# Nanobody edits against a Salinibacterium DUF1330 protein

The site on this DUF1330 domain-containing protein from Salinibacterium posed a problem of mixed chemistry. Its helices set acidic and basic side chains and a serine hydroxyl among leucine and methionine, while its strands added isoleucines, methionine and glutamine. A binder had to cover nonpolar surface without stripping water from polar groups and leaving them unpartnered.

Target sequence: MIISCCVLFWAHPGLEADLSRYIDTVVDLEIEHGATVRYRGLTDATDDQPLEVHILEFPNEDMLSNFMGDERRVTMDPERQRVIAKIEIMQLTRQPVPAPRAPELPEPELPESELTR

Starting nanobody sequence: EVQLVESGGGVVQPGRSLRLSCAASGFNFNLYAMHWVRQAPGKGLEWIGNIGLLGKTDYNPSLKSLVTISRDDSTNTLYLQMNSLRAEDTAIYYCARTPPLFLGPPDNLNEIDYWGKGTLVTVSS

In silico complex, binder last:
């Protein structure tokens, strides 16, 4: 079962660039473990907003677990603690987006009582 | 099969320390927030604390100075260290988990999806 997540990253003040460089390395490792990064957004980080917002997917729980247990990720934990003030993770369930409709064209005006088509 | 098996309970004298273990199997332990919960005789459930995926702990404020929760993801083991034990700490101690990547209040016992069988701790002279 695909694991879909939204991840929010807050940087310590002054460490925004360091946070993004750390995240570059983590994203490379996530992809190595089969993740798809659907979205990676950067905010202006004002008013207690997170600096980065990610939407990502792992093919299954086991691959996510393998990433979390990867020694390279574990070894980076001191850098994670240095640059990240806060992290929040939300598991997502895919909600279907309605298909686009063809543009509605005006129907020809036809007398109601006399037309067949 | 998901299993959570607590151990380390028994009779202990007041003022002593005790370390409980919870052996986990049948699931990806490193993805779950894990909890300790206790139930004294004739009482309701009392949340002790939890530990999350990145090692973040949250504790019941009334117990925070007396307990430490840790985890070892390489051995799938959750630990509860209890210090300065008192007679009122006599209880059945449960290991528990919440769904993976759970977002919500850490002390919400209604979100626990699996409970261990419990281990009895008796604090007595």
């Amino acid at each position: 079962m695909i694991i879909s997540c939204c991840v929010l990253f807050w940087a310590h003040p002054g460490l925004e660039a360091d946070l993004s460089r750390y995240i570059d390395t983590v994203v490379d490792l996530e992809i190595e473990h089969g993740a798809t990064v659907r979205y990676r957004g950067l905010t202006d980080a004002t008013d207690d907003q997170p600096l980065e917002v990610h939407i990502l997917e792992f093919p299954n729980e086991d691959m996510l677990s393998n990433f979390m247990g990867d020694e390279r990720r574990v070894t980076m934990d001191p850098e994670r603690q240095r640059v990240i003030a806060k992290i929040e993770i939300m598991q997502l369930t895919r909600q279907p987006v309605p298909a686009p409709r063809a543009p509605e064209l005006p129907e020809p005006e036809l007398p109601e009582s006399e037309l067949t088509r | 099969e998901v299993q959570l098996v607590e151990s380390g309970g028994g009779v202990v004298q007041p003022g002593r320390s005790l370390r409980l273990s919870c052996a986990a199997s049948g699931f990806n332990f490193n993805l779950y927030a894990m909890h300790w919960v206790r139930q004294a005789p004739g009482k309701g459930l009392e949340w002790i604390g939890n530990i999350g995926l990145l090692g973040k702990t949250d504790y019941n404020p009334s117990l925070k100075s007396l307990v430490t929760i840790s985890r070892d993801d390489s051995t799938n083991t959750l630990y509860l260290q209890m210090n300065s034990l008192r007679a009122e700490d006599t209880a059945i101690y449960y290991c528990a988990r919440t769904p993976p990547l759970f977002l919500g209040p850490p002390d919400n016992l209604n979100e626990i999806d699996y409970w261990g069988k419990g281990t009895l701790v008796t604090v007595s002279s």

All structures and effects here came from comparing computed models of the complex, and none was measured. Residues are numbered sequentially along each chain, not by an antibody scheme.

In the starting model, the binder's CDR1 residues N28, N30 and L31 lay against the helical stretch around target E61 and S65. Binder L54 in CDR2 met target M68, R80 and I87, and in CDR3, L101 and L103 rested on target Q91 and M90, respectively. Each step made an edit to the parent, meaning the best design up to that point, and was compared with it.

## Step 1: N28S

N28S in CDR1 greatly reduced predicted binding. The parent's asparagine had hydrogen-bonded to target E61, D62 and S65 and rested against S65, whereas the serine variant could not be placed reliably. Serine is also polar, but its short hydroxyl side chain probably could not span the same partners as the amide.

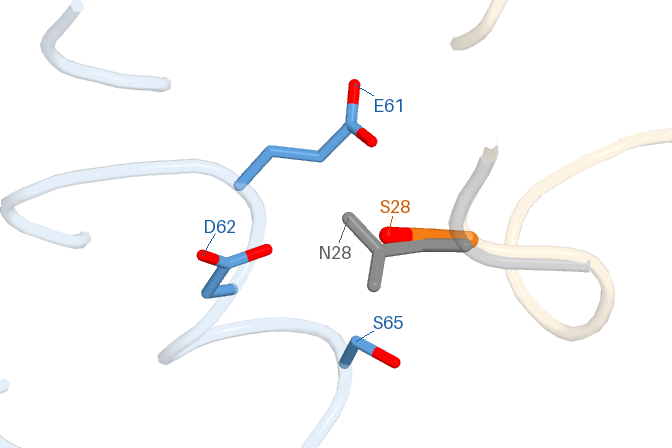
N28S laid onto the parent's pose, with the old side chain in gray, the new one in orange and target E61, D62 and S65 in blue. Throughout, dashed lines are the polar contacts of just the one model drawn; the description keeps to bonds found in a majority of the models.

## Step 2: L54D

Predicted binding was sharply reduced by L54D in CDR2. Leucine had nestled against target M68, R80 and I87, and with aspartate no dependable binding mode emerged. Although an acid could in principle pair with R80, the likelier effect was to remove nonpolar surface and put a charge beside methionine and isoleucine.

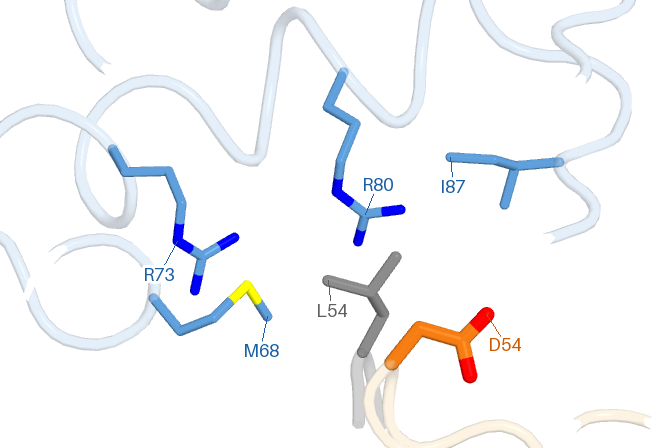
L54D with target M68, R73, R80 and I87.

## Step 3: L31N

With L31N in CDR1, predicted binding was much reduced. The leucine had lain against target E61, L64 and S65, while the variant's position was uncertain. Asparagine is close to leucine in size, which suggested that this patch of helix needed nonpolar character as well as bulk.

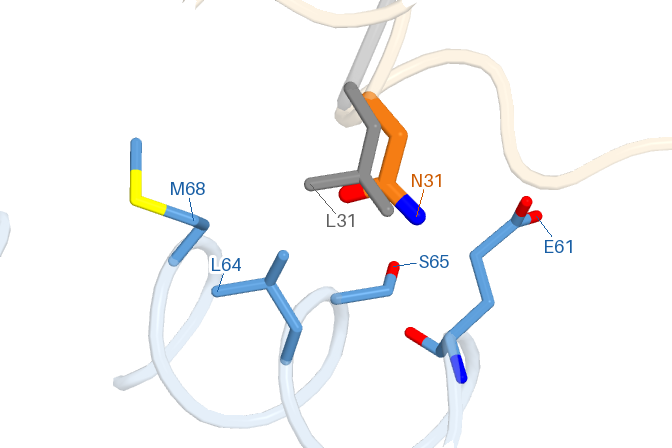
L31N superimposed on the parent's pose, beside target E61, L64, S65 and M68.

## Step 4: Y32V

Y32V in CDR1 reduced predicted binding by a wide margin. The tyrosine had only grazed target E61, yet valine left the complex poorly defined. So light a contact did not explain the loss. The ring may have supported neighbouring binder loops in a way that a short, branched side chain could not.

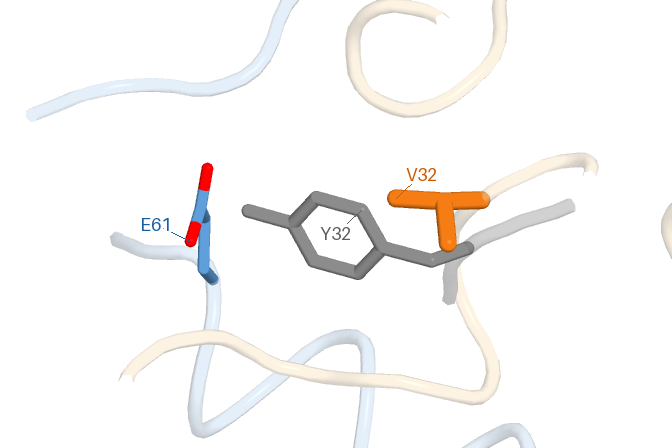
Y32V next to target E61.

## Step 5: L31R

L31R left predicted binding strongly reduced. Leucine's fit against target E61, L64 and S65 gave way to a model with no trustworthy orientation. Nearby acids offered arginine possible partners, but its length and charge probably suited the spot beside target L64 poorly.

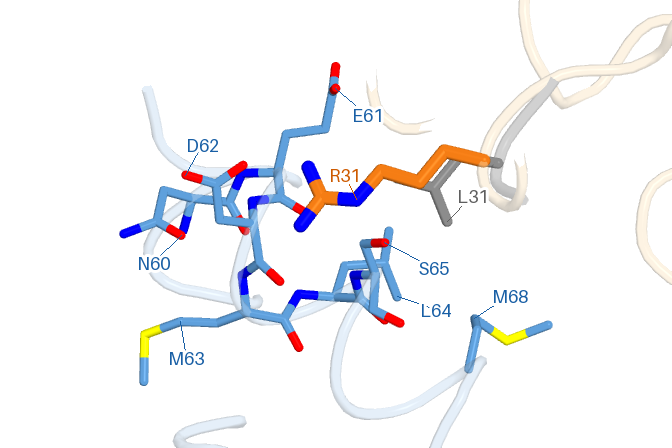
L31R laid onto the parent's pose, with target N60, E61, D62, M63, L64, S65 and M68.

## Step 6: N30L

A large reduction in predicted binding followed N30L in CDR1. The asparagine had sat against target S65, hydrogen-bonding to both its backbone and its side chain, and the variant found no convincing placement. Leucine's side chain cannot form such bonds, a plausible reason for the loss.

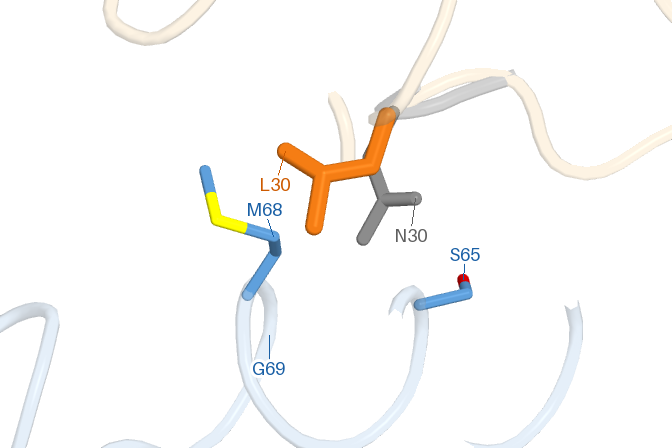
L30L overlaid on the parent's pose, near target S65, M68 and G69.

## Step 7: L54Y

L54Y left predicted binding essentially unchanged. Tyrosine kept leucine's contacts with target M68 and R80, though not the one with I87. An aromatic ring apparently supplied enough nonpolar surface to stand in for leucine, but it brought no advantage and was not kept.

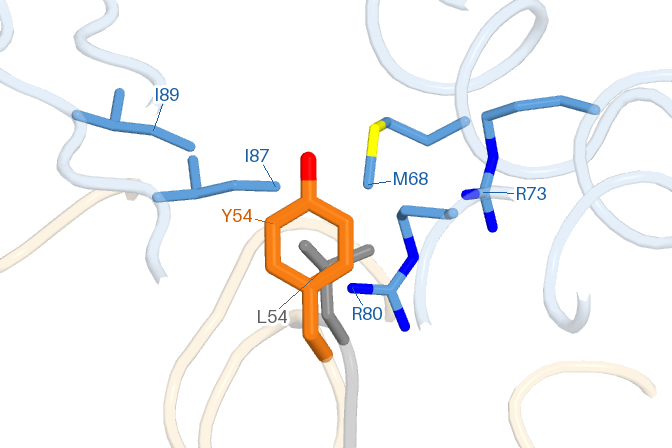
L54Y among target M68, R73, R80, I87 and I89.

## Step 8: L54G

Predicted binding was greatly reduced with L54G. Glycine removed the side chain that had touched target M68, R80 and I87, and the binder could no longer be placed with confidence. Since glycine adds no charge, losing that packing seemed damaging in itself, although extra loop flexibility may have contributed. The starting design remained the parent.

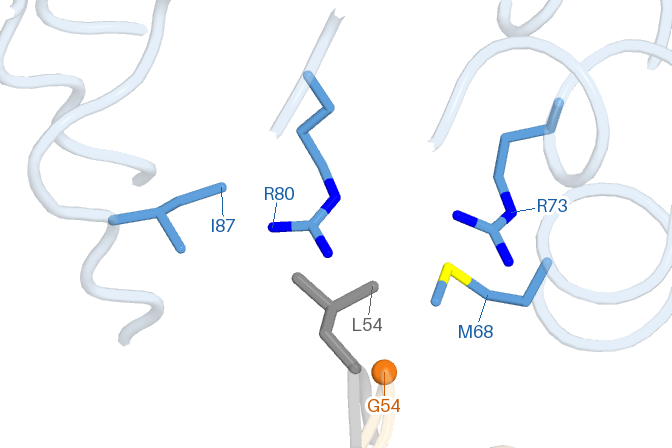
L54G laid onto the parent's pose, with target M68, R73, R80 and I87.

## Step 9: P100I

P100I in CDR3 improved predicted binding. Proline had only brushed target E61 and Q91, whereas isoleucine packed against E61. Elsewhere, binder Y32 gained a hydrogen bond to target E61, binder L103 moved its contact from target M90 to I89, and binder L101 lost its packing against target Q91.

The gain could have come from the larger side chain, from releasing proline's backbone constraint so that the loop resettled, or from both. P100I was carried forward.

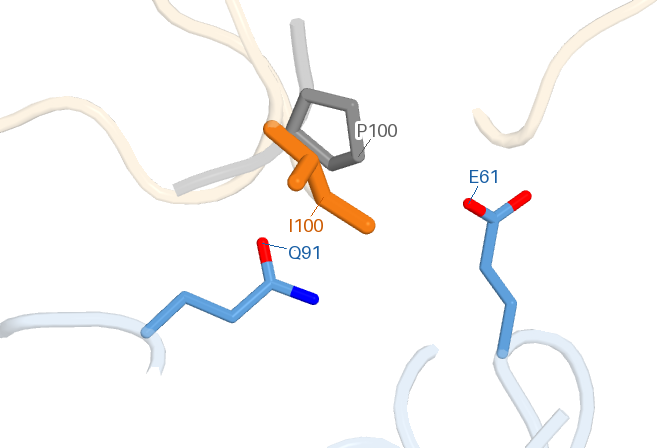
P100I with target E61 and Q91.

## Step 10: L103N

Predicted binding was improved by L103N in CDR3. In the parent, leucine had leaned on target E88 and I89. Asparagine instead made a hydrogen bond to the backbone of I89, a strand residue. An exposed strand backbone offers polar partners that a hydrocarbon cannot satisfy, which probably favored the amide. The parent became P100I/L103N.

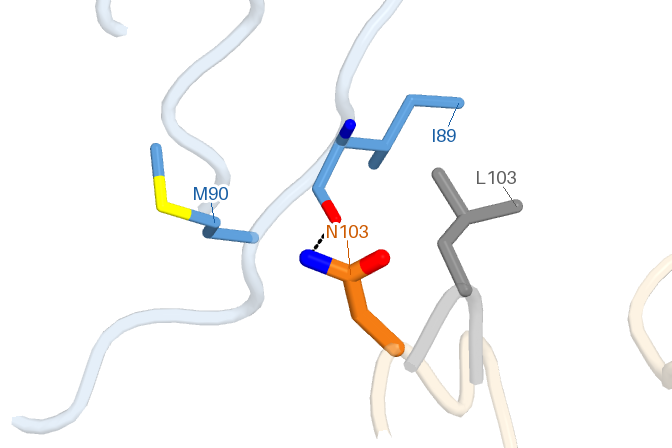
L103N with target I89 and M90, the earlier binder laid onto the new pose.

## Step 11: D107G

After D107G in CDR3, predicted binding was about the same. Neither aspartate nor glycine made lasting contact with the target, consistent with a position outside the interface. Binder L54 lost its contact with target R80 at no evident cost. The parent kept D107.

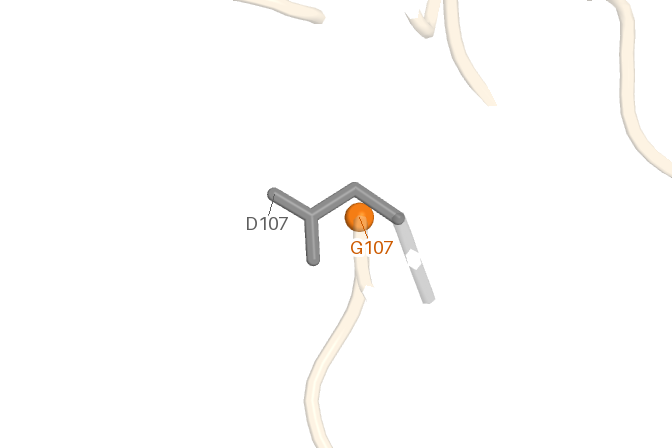
D107G, with no target residue near enough to be drawn.

## Step 12: Y32H

Y32H in CDR1 gave improved predicted binding. The parent's tyrosine had hydrogen-bonded to target E61, while histidine only skimmed that residue, so the contacts did not account for the gain. Taken with the valine result on an earlier parent, it suggested that a flat ring mattered here and that a smaller ring fitted better. The parent became Y32H/P100I/L103N.

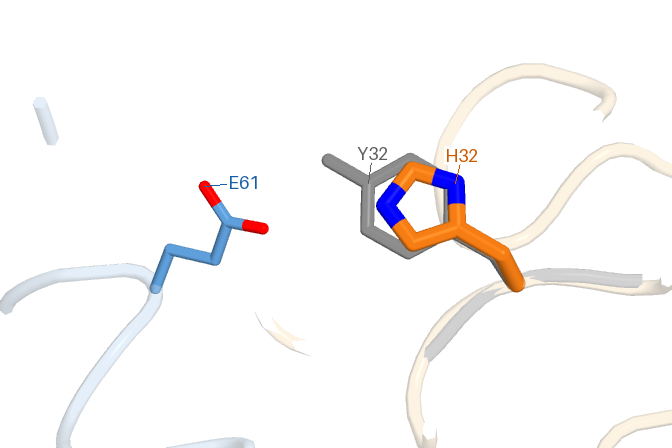
Y32H beside target E61.

## Step 13: D107G

Made on the parent that now carried H32, D107G left predicted binding effectively unchanged. Position 107 again had no persistent target contact before or after the edit. Its charge and side chain appeared to matter little in either background, and the edit was not adopted.

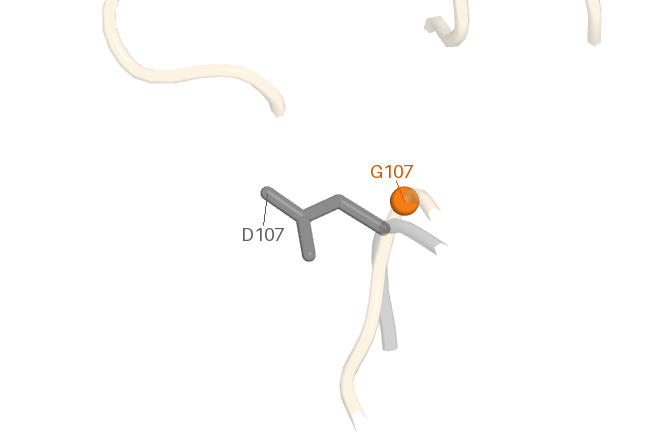
D107G in close-up, with no target residue within drawing range.

## Step 14: L31Y

L31Y reduced predicted binding severely. In this parent, leucine had fitted against target E61, L64, S65 and M68, and the tyrosine variant had no well-defined position. Its rigid ring was probably too large for the space. Together with asparagine and arginine, it pointed to a need for a compact, nonpolar side chain.

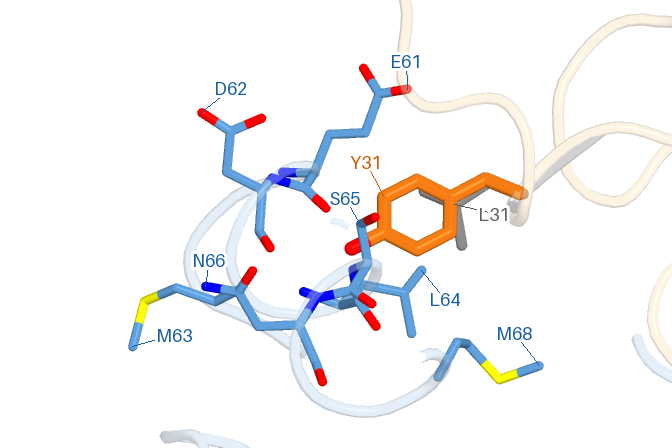
L31Y superimposed on the parent's pose, with target E61, D62, M63, L64, S65, N66 and M68.

## Step 15: L53W

Predicted binding held roughly level with L53W in CDR2. Leucine had scarcely reached target M68, whereas tryptophan lay against M68 and I89, and the backbone of binder I100 gained a hydrogen bond to target Q91. The added contacts brought no clear benefit, perhaps because accommodating the bulky ring had its own cost. L53 was retained.

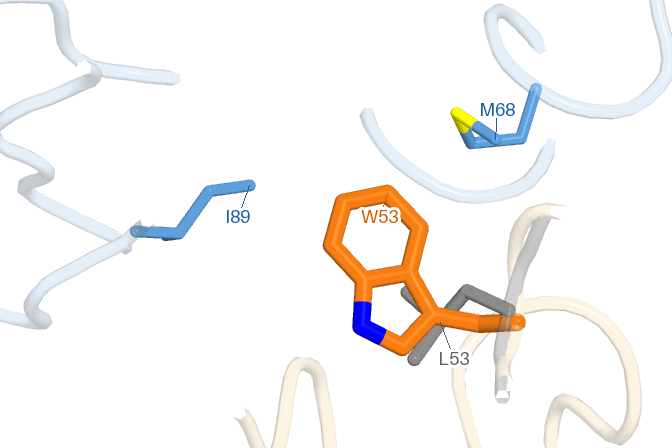
L53W with target M68 and I89.

## Step 16: L54Q

With L54Q, predicted binding was greatly reduced. Leucine had packed against target R80 and I87, but glutamine hydrogen-bonded to target D62 in a shifted pose. Binder N28 also lost its packing against target E61 and its hydrogen bond to S65. As with aspartate and glycine, the likely cause was the loss of a substantial nonpolar group, which leucine and tyrosine both provided. The edit was dropped.

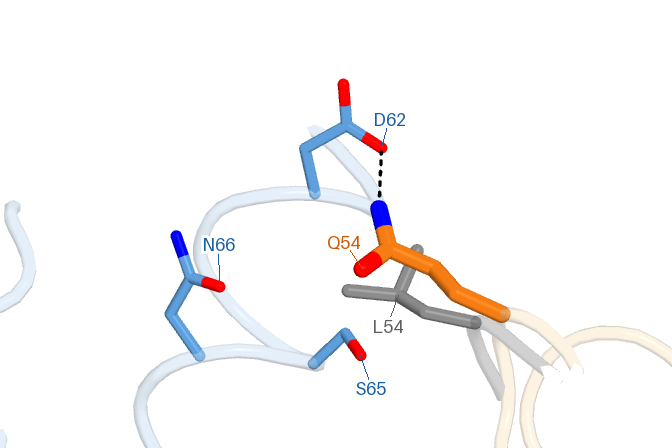
L54Q with target D62, S65 and N66, the earlier binder laid onto the new pose.

## The resulting design: Y32H/P100I/L103N

The best design of the series was Y32H/P100I/L103N. Its predicted binding was greatly improved over the start, and its interface was modelled with confidence.

Final nanobody sequence: EVQLVESGGGVVQPGRSLRLSCAASGFNFNLHAMHWVRQAPGKGLEWIGNIGLLGKTDYNPSLKSLVTISRDDSTNTLYLQMNSLRAEDTAIYYCARTPILFNGPPDNLNEIDYWGKGTLVTVSS

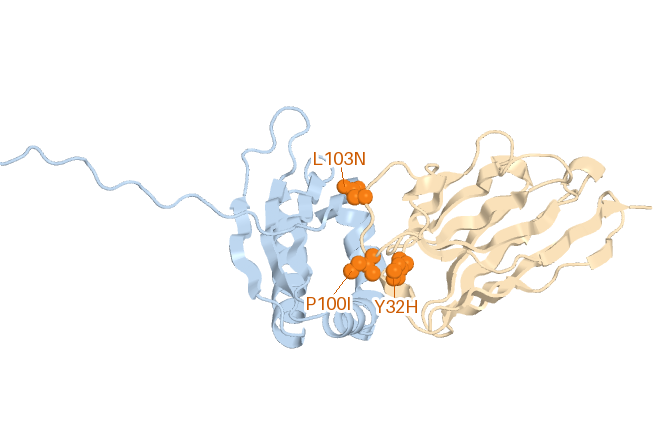
The whole final complex, with the target in pale blue, the binder in pale orange and the Y32H/P100I/L103N side chains as orange spheres.

## What the predictions favored at this site

On the helical side, the predictions favored asparagines at binder positions 28 and 30. N28 hydrogen-bonded to target E61, D62 and S65, and N30 to the side chain and backbone of S65. Beside them, binder L31 supplied a compact nonpolar fit against target E61, L64, S65 and M68. Binder position 32 did best with histidine, for reasons the contacts left open.

In CDR2, position 54 called for a sizeable, largely nonpolar side chain near target M68, R80 and I87, with leucine and tyrosine about equal. In CDR3, the models favored I100 against target E61 and Q91, and N103 bonded to the backbone of target I89. Binder L101 packed against target L64 and I89 in the final model, but was never varied.

The edits to avoid, as predicted, were serine at binder position 28, leucine at 30, polar, charged or bulky aromatic residues at 31, valine at 32, and aspartate, glutamine or glycine at 54. Enlarging position 53 to tryptophan or removing the charge at 107 offered no clear predicted gain.